Client: The target is a MoaD/ThiS family protein from a Gammaproteobacteria bacterium: MAVVILQSDFARRHTGGQTTLEVNASDYGSLLAVLDRRYPGLAVSLGVGMAVAIDGEIFPTPLLQAVGPDSEVHFLPVIGGG

The starting nanobody, numbered sequentially along its chain, is: QVQLQESGGGLVQAGGSLRLSCAASGNDFSTIAFGWYRQAPGKEREFVAAIGKDGSTVYADSVKGRFTISRDNAKNTVYLQMNSLKPEDTAVYYCASLNRPYWGQGTQVTVSS

Predicted starting complex, target first:
Amino acid sequence: MAVVILQSDFARRHTGGQTTLEVNASDYGSLLAVLDRRYPGLAVSLGVGMAVAIDGEIFPTPLLQAVGPDSEVHFLPVIGGG
Amino acid sequence: QVQLQESGGGLVQAGGSLRLSCAASGNDFSTIAFGWYRQAPGKEREFVAAIGKDGSTVYADSVKGRFTISRDNAKNTVYLQMNSLKPEDTAVYYCASLNRPYWGQGTQVTVSS
């Protein structure tokens, strides 16, 4: 399972405070779909004001990036949520 | 696994500059993305900047144009150059690895008006 890491204030607002989520997915798009199924609306919230670190690479706009069972996916809030 | 130690914090007047260092020990420094986060009193920890293994960078809007993250793979060190400091930048600054989030102990930065 890939591991998704969220900042605590985002997690409090959107995932009930869970900052670490395990996701079975093979690419970024499928990962977002799984997360949105668990938490309706999460994919939209993750698509705004975020950069993504996947396995040591940083993506300002997520592409069709592959995700493996050992991948770590960090969402980095680049726009202040005020 | 990576162990992190921050240094370079201190007291500085507004408009001044500081450079923070994050010494990393352990394996695989060159394959890991690193970030800086900060936590002001009474506030939650917030993202400041990150640098990828290829040297690509991303910044929070509040620090863009004033702060520069860099890395030196030969010295296993990540830096945060902070210019044009404001009192609002007062916080404990944490270095973090972004492959498995390990935090340093933090270094205090205090910006006086």

Consultant: Every structure and binding effect here is inferred by computation, and none is measured.

Client: What does Gly52Asp do in the binder's CDR2?

Consultant: It is predicted to bind much more weakly, so the starting design remains the reference. Gly52 lies lightly against the target's Gly56 and Ile58, and with aspartate no reliable complex emerges. There may be no room for a side chain, and the target's nearby Glu57 could repel an acid.

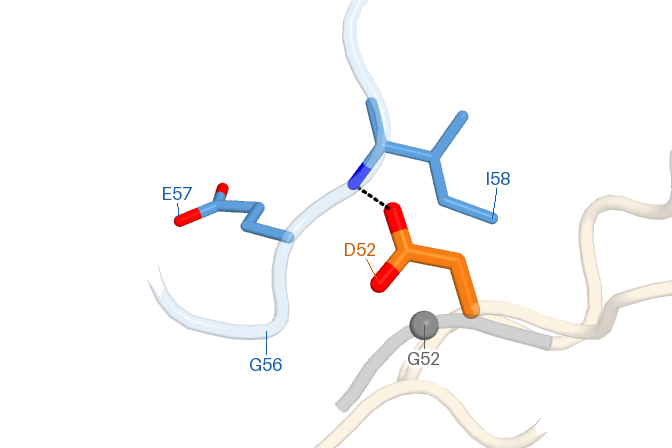
Gly52Asp beside target Gly56, Glu57 and Ile58, with old side chains gray, new ones orange and target residues blue. Throughout, dashed lines are the polar contacts of just the one model drawn; the text follows the consensus of the predictions, so the two can differ.

Client: What about Ile51His, one position earlier?

Consultant: Predicted affinity is far lower. Ile51 only grazes the target's Ile58, so lost contact hardly explains why the model cannot place the variant. This isoleucine usually faces a nanobody's core, where a polar ring might disturb the support for CDR2.

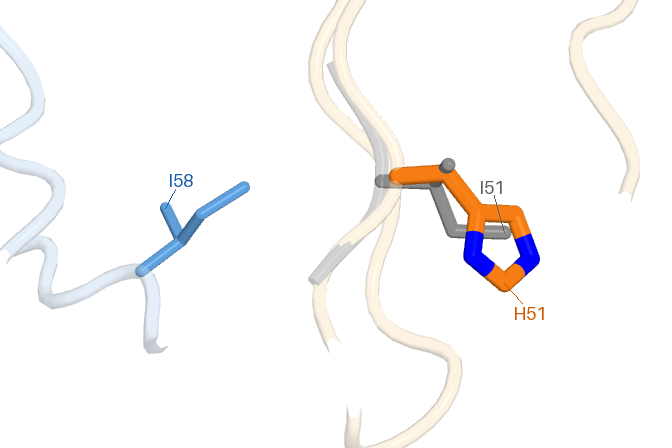
Ile51His near target Ile58.

Client: How does Ile32Thr/Ala33Gln/Tyr59Met/Leu98Phe fare, across all three CDRs?

Consultant: It is expected to be a much weaker binder, with no dependable pose. In the reference, Ala33 rests on the target's Gly56, and Leu98 lies against target His74 with a backbone hydrogen bond. Ile32 and Tyr59 touch only lightly. Larger residues at 33 and 98 could crowd the interface, but no single mutation can be blamed.

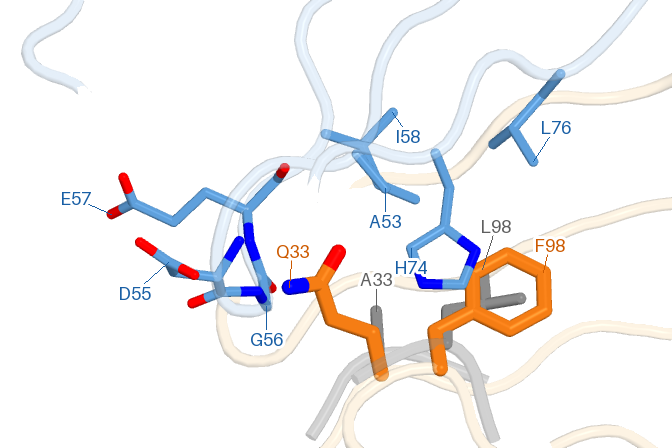
Leu98Phe and Ala33Gln, overlaid on the reference pose, near target Gly56, His74 and Leu76.

Client: And Asn99Lys in CDR3?

Consultant: That is predicted to improve binding, and it becomes the reference. Both residues merely brush the target's Glu72 and His74. Elsewhere, the binder's framework Glu44 no longer sits close to the like-charged target Asp9. That relief, or a longer-range attraction between lysine and Glu72, might contribute, though no salt bridge appears at 99.

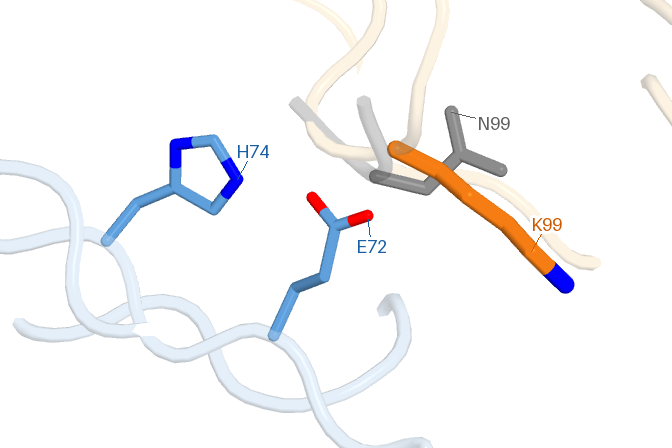
Asn99Lys beside target Glu72 and His74.

Client: What happens with Leu98Tyr next door?

Consultant: It is predicted to bind more weakly. Leu98 nestles against the target's His74 and Leu76. Tyrosine keeps both contacts and the backbone hydrogen bond to His74, and also reaches target Ala53. Extra contact need not mean a better fit: this largely nonpolar patch may suit a compact leucine better than a rigid ring with a hydroxyl.

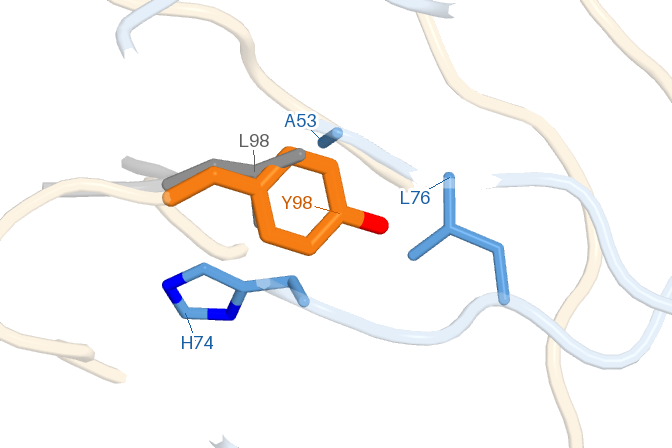
Leu98Tyr among target Ala53, His74 and Leu76.

Client: Does Pro101Ser, further along CDR3, matter?

Consultant: It is predicted to be harmless, with no clear gain, so the reference keeps proline. Pro101 has no consistent contact with the target, and serine only skims its Ile5, Glu72 and His74. The loop apparently does not depend on proline's rigidity.

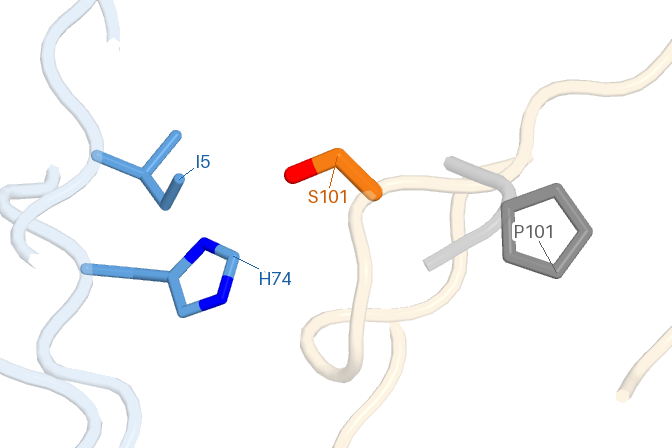
Pro101Ser near target Ile5 and His74, with the earlier binder overlaid on the new pose.

Client: What about Lys53His in CDR2?

Consultant: Predicted affinity is lower. Either residue lies against the target's Gly56 and Glu57 and makes a backbone-to-backbone hydrogen bond with that glycine. Histidine is mostly neutral, however, so it may lose an attraction to the target's acidic Asp55 and Glu57. The binder's Glu44 also loses a hydrogen bond to target Ser8.

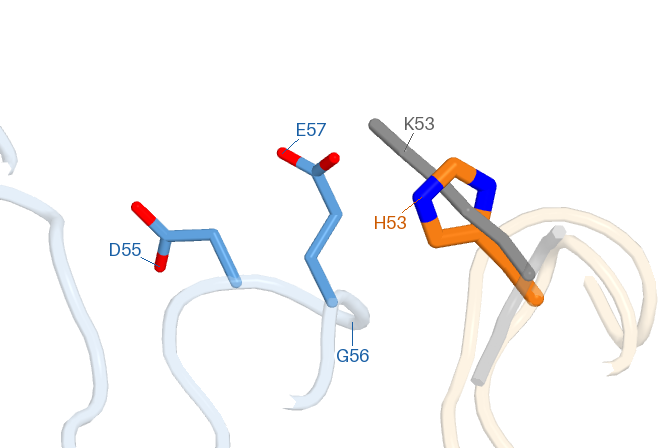
Lys53His beside target Asp55, Gly56 and Glu57.

Client: And Lys53Leu?

Consultant: This too is predicted to impair binding. The local contacts survive, but the binder's Phe47 loses its backbone hydrogen bond to target Gln7, and binder Glu44 is again close to target Asp9. Two replacements now preserve the local contacts yet fall short, which suggests that lysine's charge or reach matters.

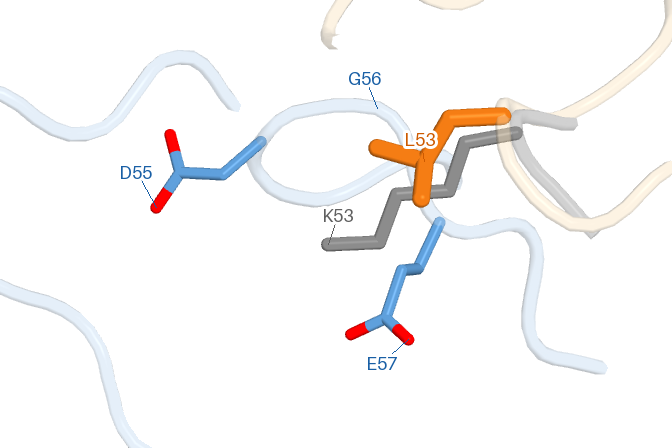
Lys53Leu beside target Asp55, Gly56 and Glu57.

Client: How does Thr31Ile/Lys53Leu/Ser56Ala/Tyr102Ser compare?

Consultant: It is predicted to bind far more weakly. The binder's Tyr102 lies against target Ile5, Glu72 and His74 and hydrogen-bonds to Glu72, and serine keeps none of this. Leu53 now touches only target Glu57, without the backbone bond to Gly56. Ile31 drops threonine's faint contacts, Ala56 grazes target Ile58 as serine does, and binder Asp61 comes away from target Ile79. Lys53Leu is unfavorable alone, but the further loss cannot be pinned on one mutation.

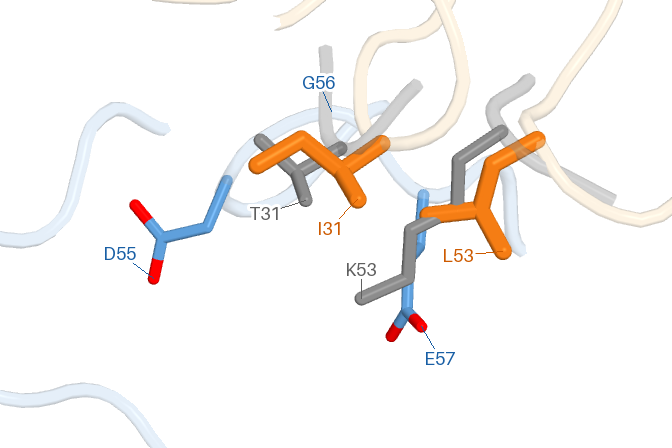
Lys53Leu and Thr31Ile near target Asp55, Gly56 and Glu57.

Client: What comes of Ile32His/Lys53Leu/Ser56Phe/Lys99Gln?

Consultant: Predicted affinity is much lower, and the model finds no convincing arrangement. The binder's Ile32 and Ser56 make only glancing contacts, with target Gly56 and Ile58 respectively. The design also removes both lysines, at 53 and 99, that face acidic parts of the target. Lost charge and added bulk are both plausible causes.

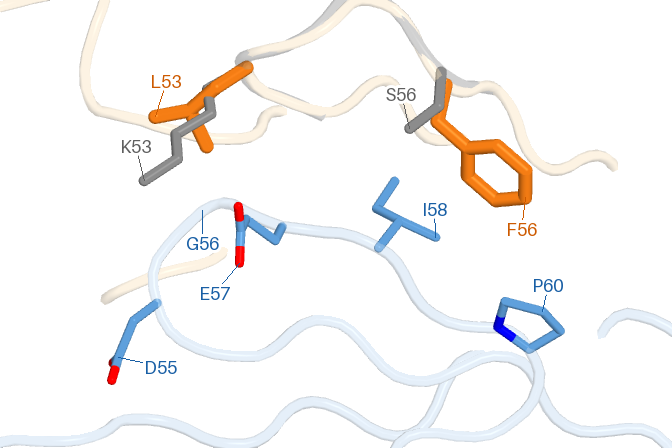
Lys53Leu and Ser56Phe, overlaid on the reference pose, near target Asp55, Glu57, Ile58 and Pro60.

Client: And Ile32Leu/Ala33Thr/Ala50Gln/Tyr102Phe?

Consultant: The combination is predicted to be very harmful, again leaving no trustworthy pose. It enlarges two alanines, Ala33 against the target's Gly56 and Ala50 near its Ile58 and Leu76. It also removes the Tyr102 hydroxyl, a likely partner for target Glu72. Crowding is a reasonable guess, though these effects cannot be separated.

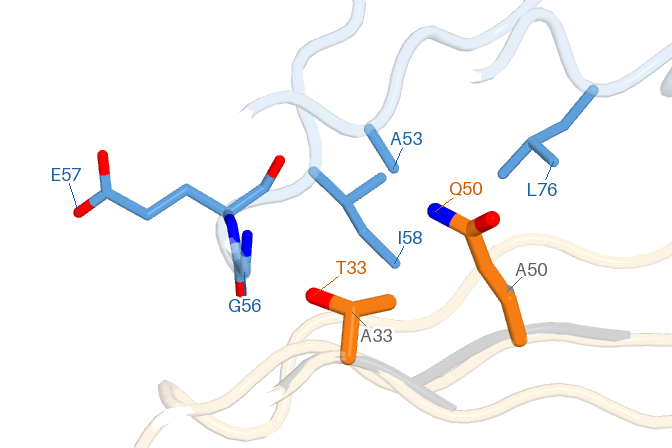
Ala50Gln and Ala33Thr, overlaid on the reference pose, near target Gly56, Ile58 and Leu76.

Client: What does Gly52Leu do?

Consultant: It is expected to be a far weaker binder. Glycine's light contact with target Gly56 and Ile58 gives way to a complex the model cannot settle. Leucine is uncharged, so repulsion alone cannot explain this position. Limited space, or a backbone shape that favors glycine, would account for both replacements.

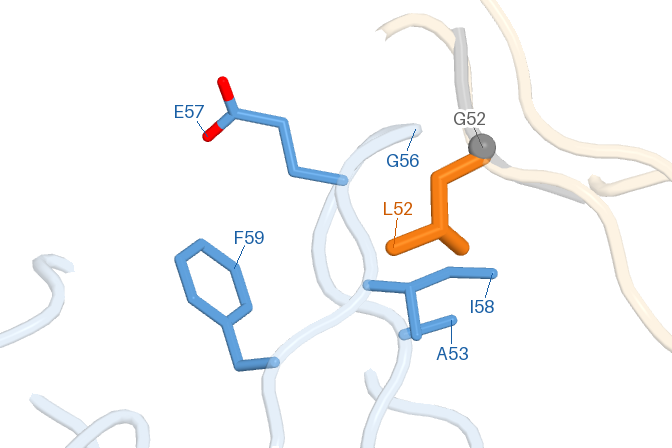
Gly52Leu, overlaid on the reference pose, among target Ala53, Gly56, Ile58 and Phe59.

Client: How about Ser56Lys, also in CDR2?

Consultant: It is predicted to bind more tightly and becomes the reference, carrying Lys99 with it. Serine only brushes the target's Ile58, whereas lysine rests on its Pro60. The binder's Val58 also gains contact with Pro60 while giving up target Val78. The benefit may come from this nonpolar packing, since much of a lysine side chain is hydrocarbon.

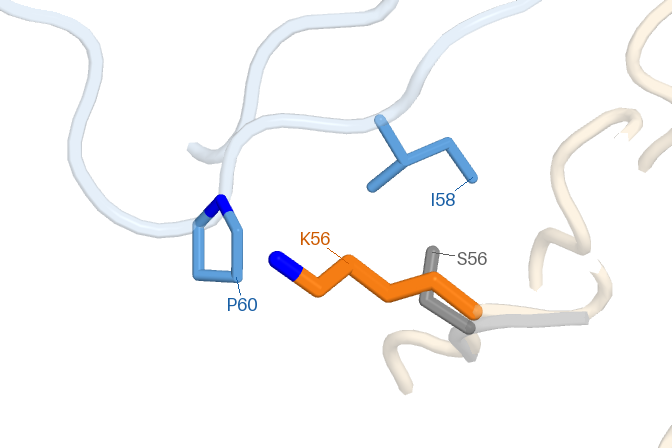
Ser56Lys near target Ile58 and Pro60.

Client: And Leu98Lys in CDR3?

Consultant: Predicted affinity is far lower, with no credible pose. Leucine covers the target's His74 and Leu76, and lysine would probably bury a charge there. Together with the tyrosine result, this suggests that the spot wants a moderately sized, nonpolar side chain, even with acidic residues nearby.

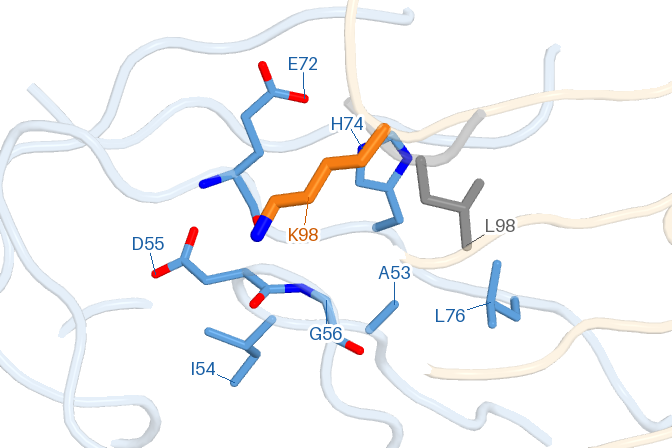
Leu98Lys, overlaid on the reference pose, near target Asp55, Glu72, His74 and Leu76.

Client: What is the effect of Asp54Ser/Lys56Gly/Arg100His/Pro101Ser?

Consultant: It is predicted to improve binding, and all four mutations enter the reference. Asp54 has no lasting contact, while Ser54 hydrogen-bonds to the target's Glu57, and binder Lys53 gains a hydrogen bond to the backbone of target Asp55. Removing an acid beside this acidic stretch makes chemical sense, but no design isolates it. His100 keeps arginine's backbone hydrogen bond to target Glu72, and Ser101 touches only lightly. The binder's new Gly56 gives up target Pro60 and just grazes Ile58, so lysine is not essential there.

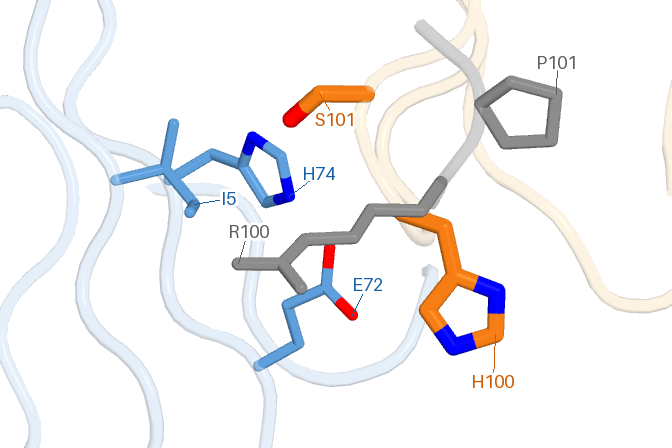
Pro101Ser and Arg100His near target Ile5, Glu72 and His74, with the earlier binder overlaid on the new pose.

Client: How does Gly52Tyr fare in this reference?

Consultant: It is predicted to bind much more weakly. Glycine still sits next to the target's Gly56 and Ile58, and tyrosine yields no reliable complex. The changes around it seem not to have made room for a ring.

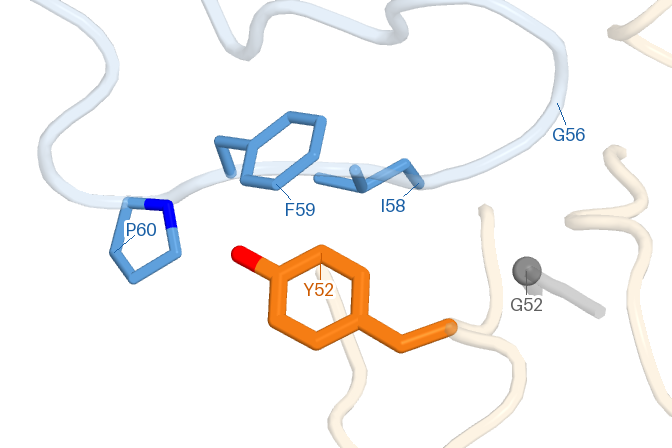
Gly52Tyr near target Gly56, Ile58, Phe59 and Pro60.

Client: And Gly52Phe?

Consultant: That is also predicted to impair binding severely, leaving the pose unresolved. Dropping the hydroxyl rescues nothing. Acidic, aliphatic and aromatic replacements all fare alike, which points to a need for glycine's small size or backbone freedom.

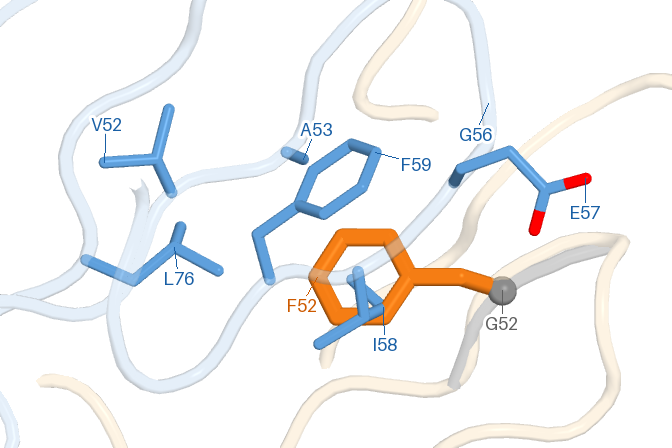
Gly52Phe, overlaid on the reference pose, among target Ala53, Gly56, Ile58 and Leu76.

Client: What does Lys53His do with Ser54 beside it?

Consultant: It is again expected to be a weaker binder. Histidine keeps the packing on target Gly56 and Glu57 and the backbone bond to Gly56. It gains a hydrogen bond to Glu57 but loses lysine's bond to the Asp55 backbone. The exchange apparently does not make up for a long, positively charged side chain.

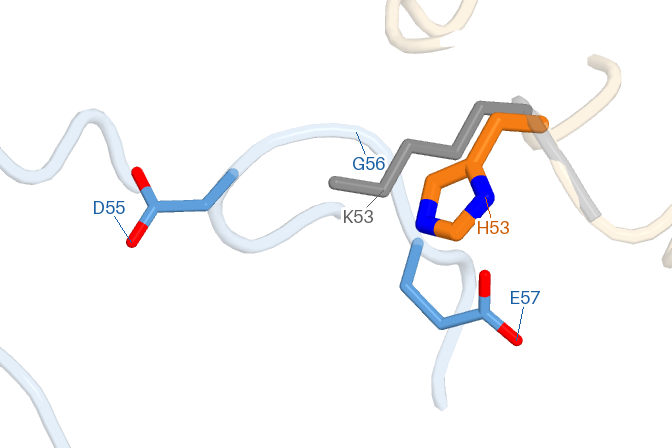
Lys53His beside target Asp55, Gly56 and Glu57.

Client: What about Ser30Lys in CDR1?

Consultant: Predicted affinity is essentially unchanged, and the reference keeps serine. Neither residue makes sustained contact with the target, so a positive charge seems to offer little this far from the interface.

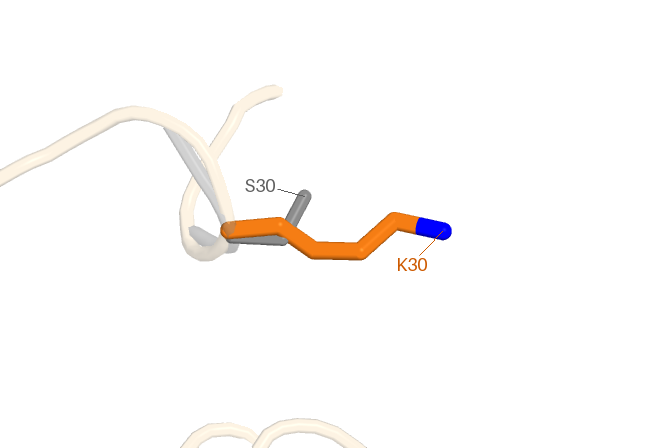
Ser30Lys, with no target residue close enough to be drawn.

Client: Which design comes out best overall?

Consultant: The one carrying Asp54Ser/Ser56Gly/Asn99Lys/Arg100His/Pro101Ser relative to the start. It is predicted to bind much more tightly than the starting nanobody, with a confidently modelled interface. Its sequence is: QVQLQESGGGLVQAGGSLRLSCAASGNDFSTIAFGWYRQAPGKEREFVAAIGKSGGTVYADSVKGRFTISRDNAKNTVYLQMNSLKPEDTAVYYCASLKHSYWGQGTQVTVSS

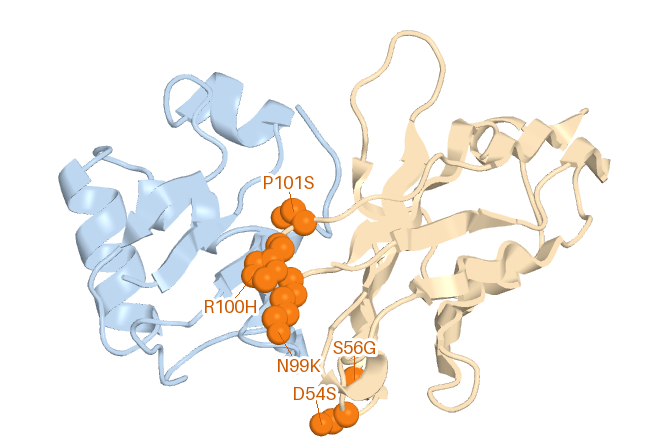
The whole final complex, with the target pale blue, the binder pale orange and side chains that differ from the start shown as orange spheres.

Client: So what does this target want from a binder?

Consultant: The predictions favor a close fit with positive or neutral polar groups beside the target's acidic loop. Against target Asp55, Gly56 and Glu57, that means glycine at binder position 52 and lysine at 53. Ser54 adds a hydrogen bond and Ala33 fits against the target's glycine, although neither is changed alone.

In CDR3, they favor leucine at 98, covering target His74 and Leu76, and lysine at 99, near target Glu72. The bond from position 100 to Glu72 uses the backbone and forms with either arginine or histidine. Positions 30, 56 and 101 appear more tolerant.

Several unmutated binder residues carry the rest of the modelled interface. Phe47 rests on target Leu76, Pro77 and Val78, and Val58 on target Ala51, Ile58 and Pro60, both suiting nonpolar surfaces. Glu44 forms a salt bridge with target Arg12, and Asp61 makes a backbone hydrogen bond with target Val78.

The predictions argue against bulk at 52, histidine in place of Ile51, loss of the lysine at 53, and tyrosine or lysine at 98. Combinations that enlarge Ala33 and Ala50 or replace Tyr102 also fare poorly, although the individual causes remain uncertain.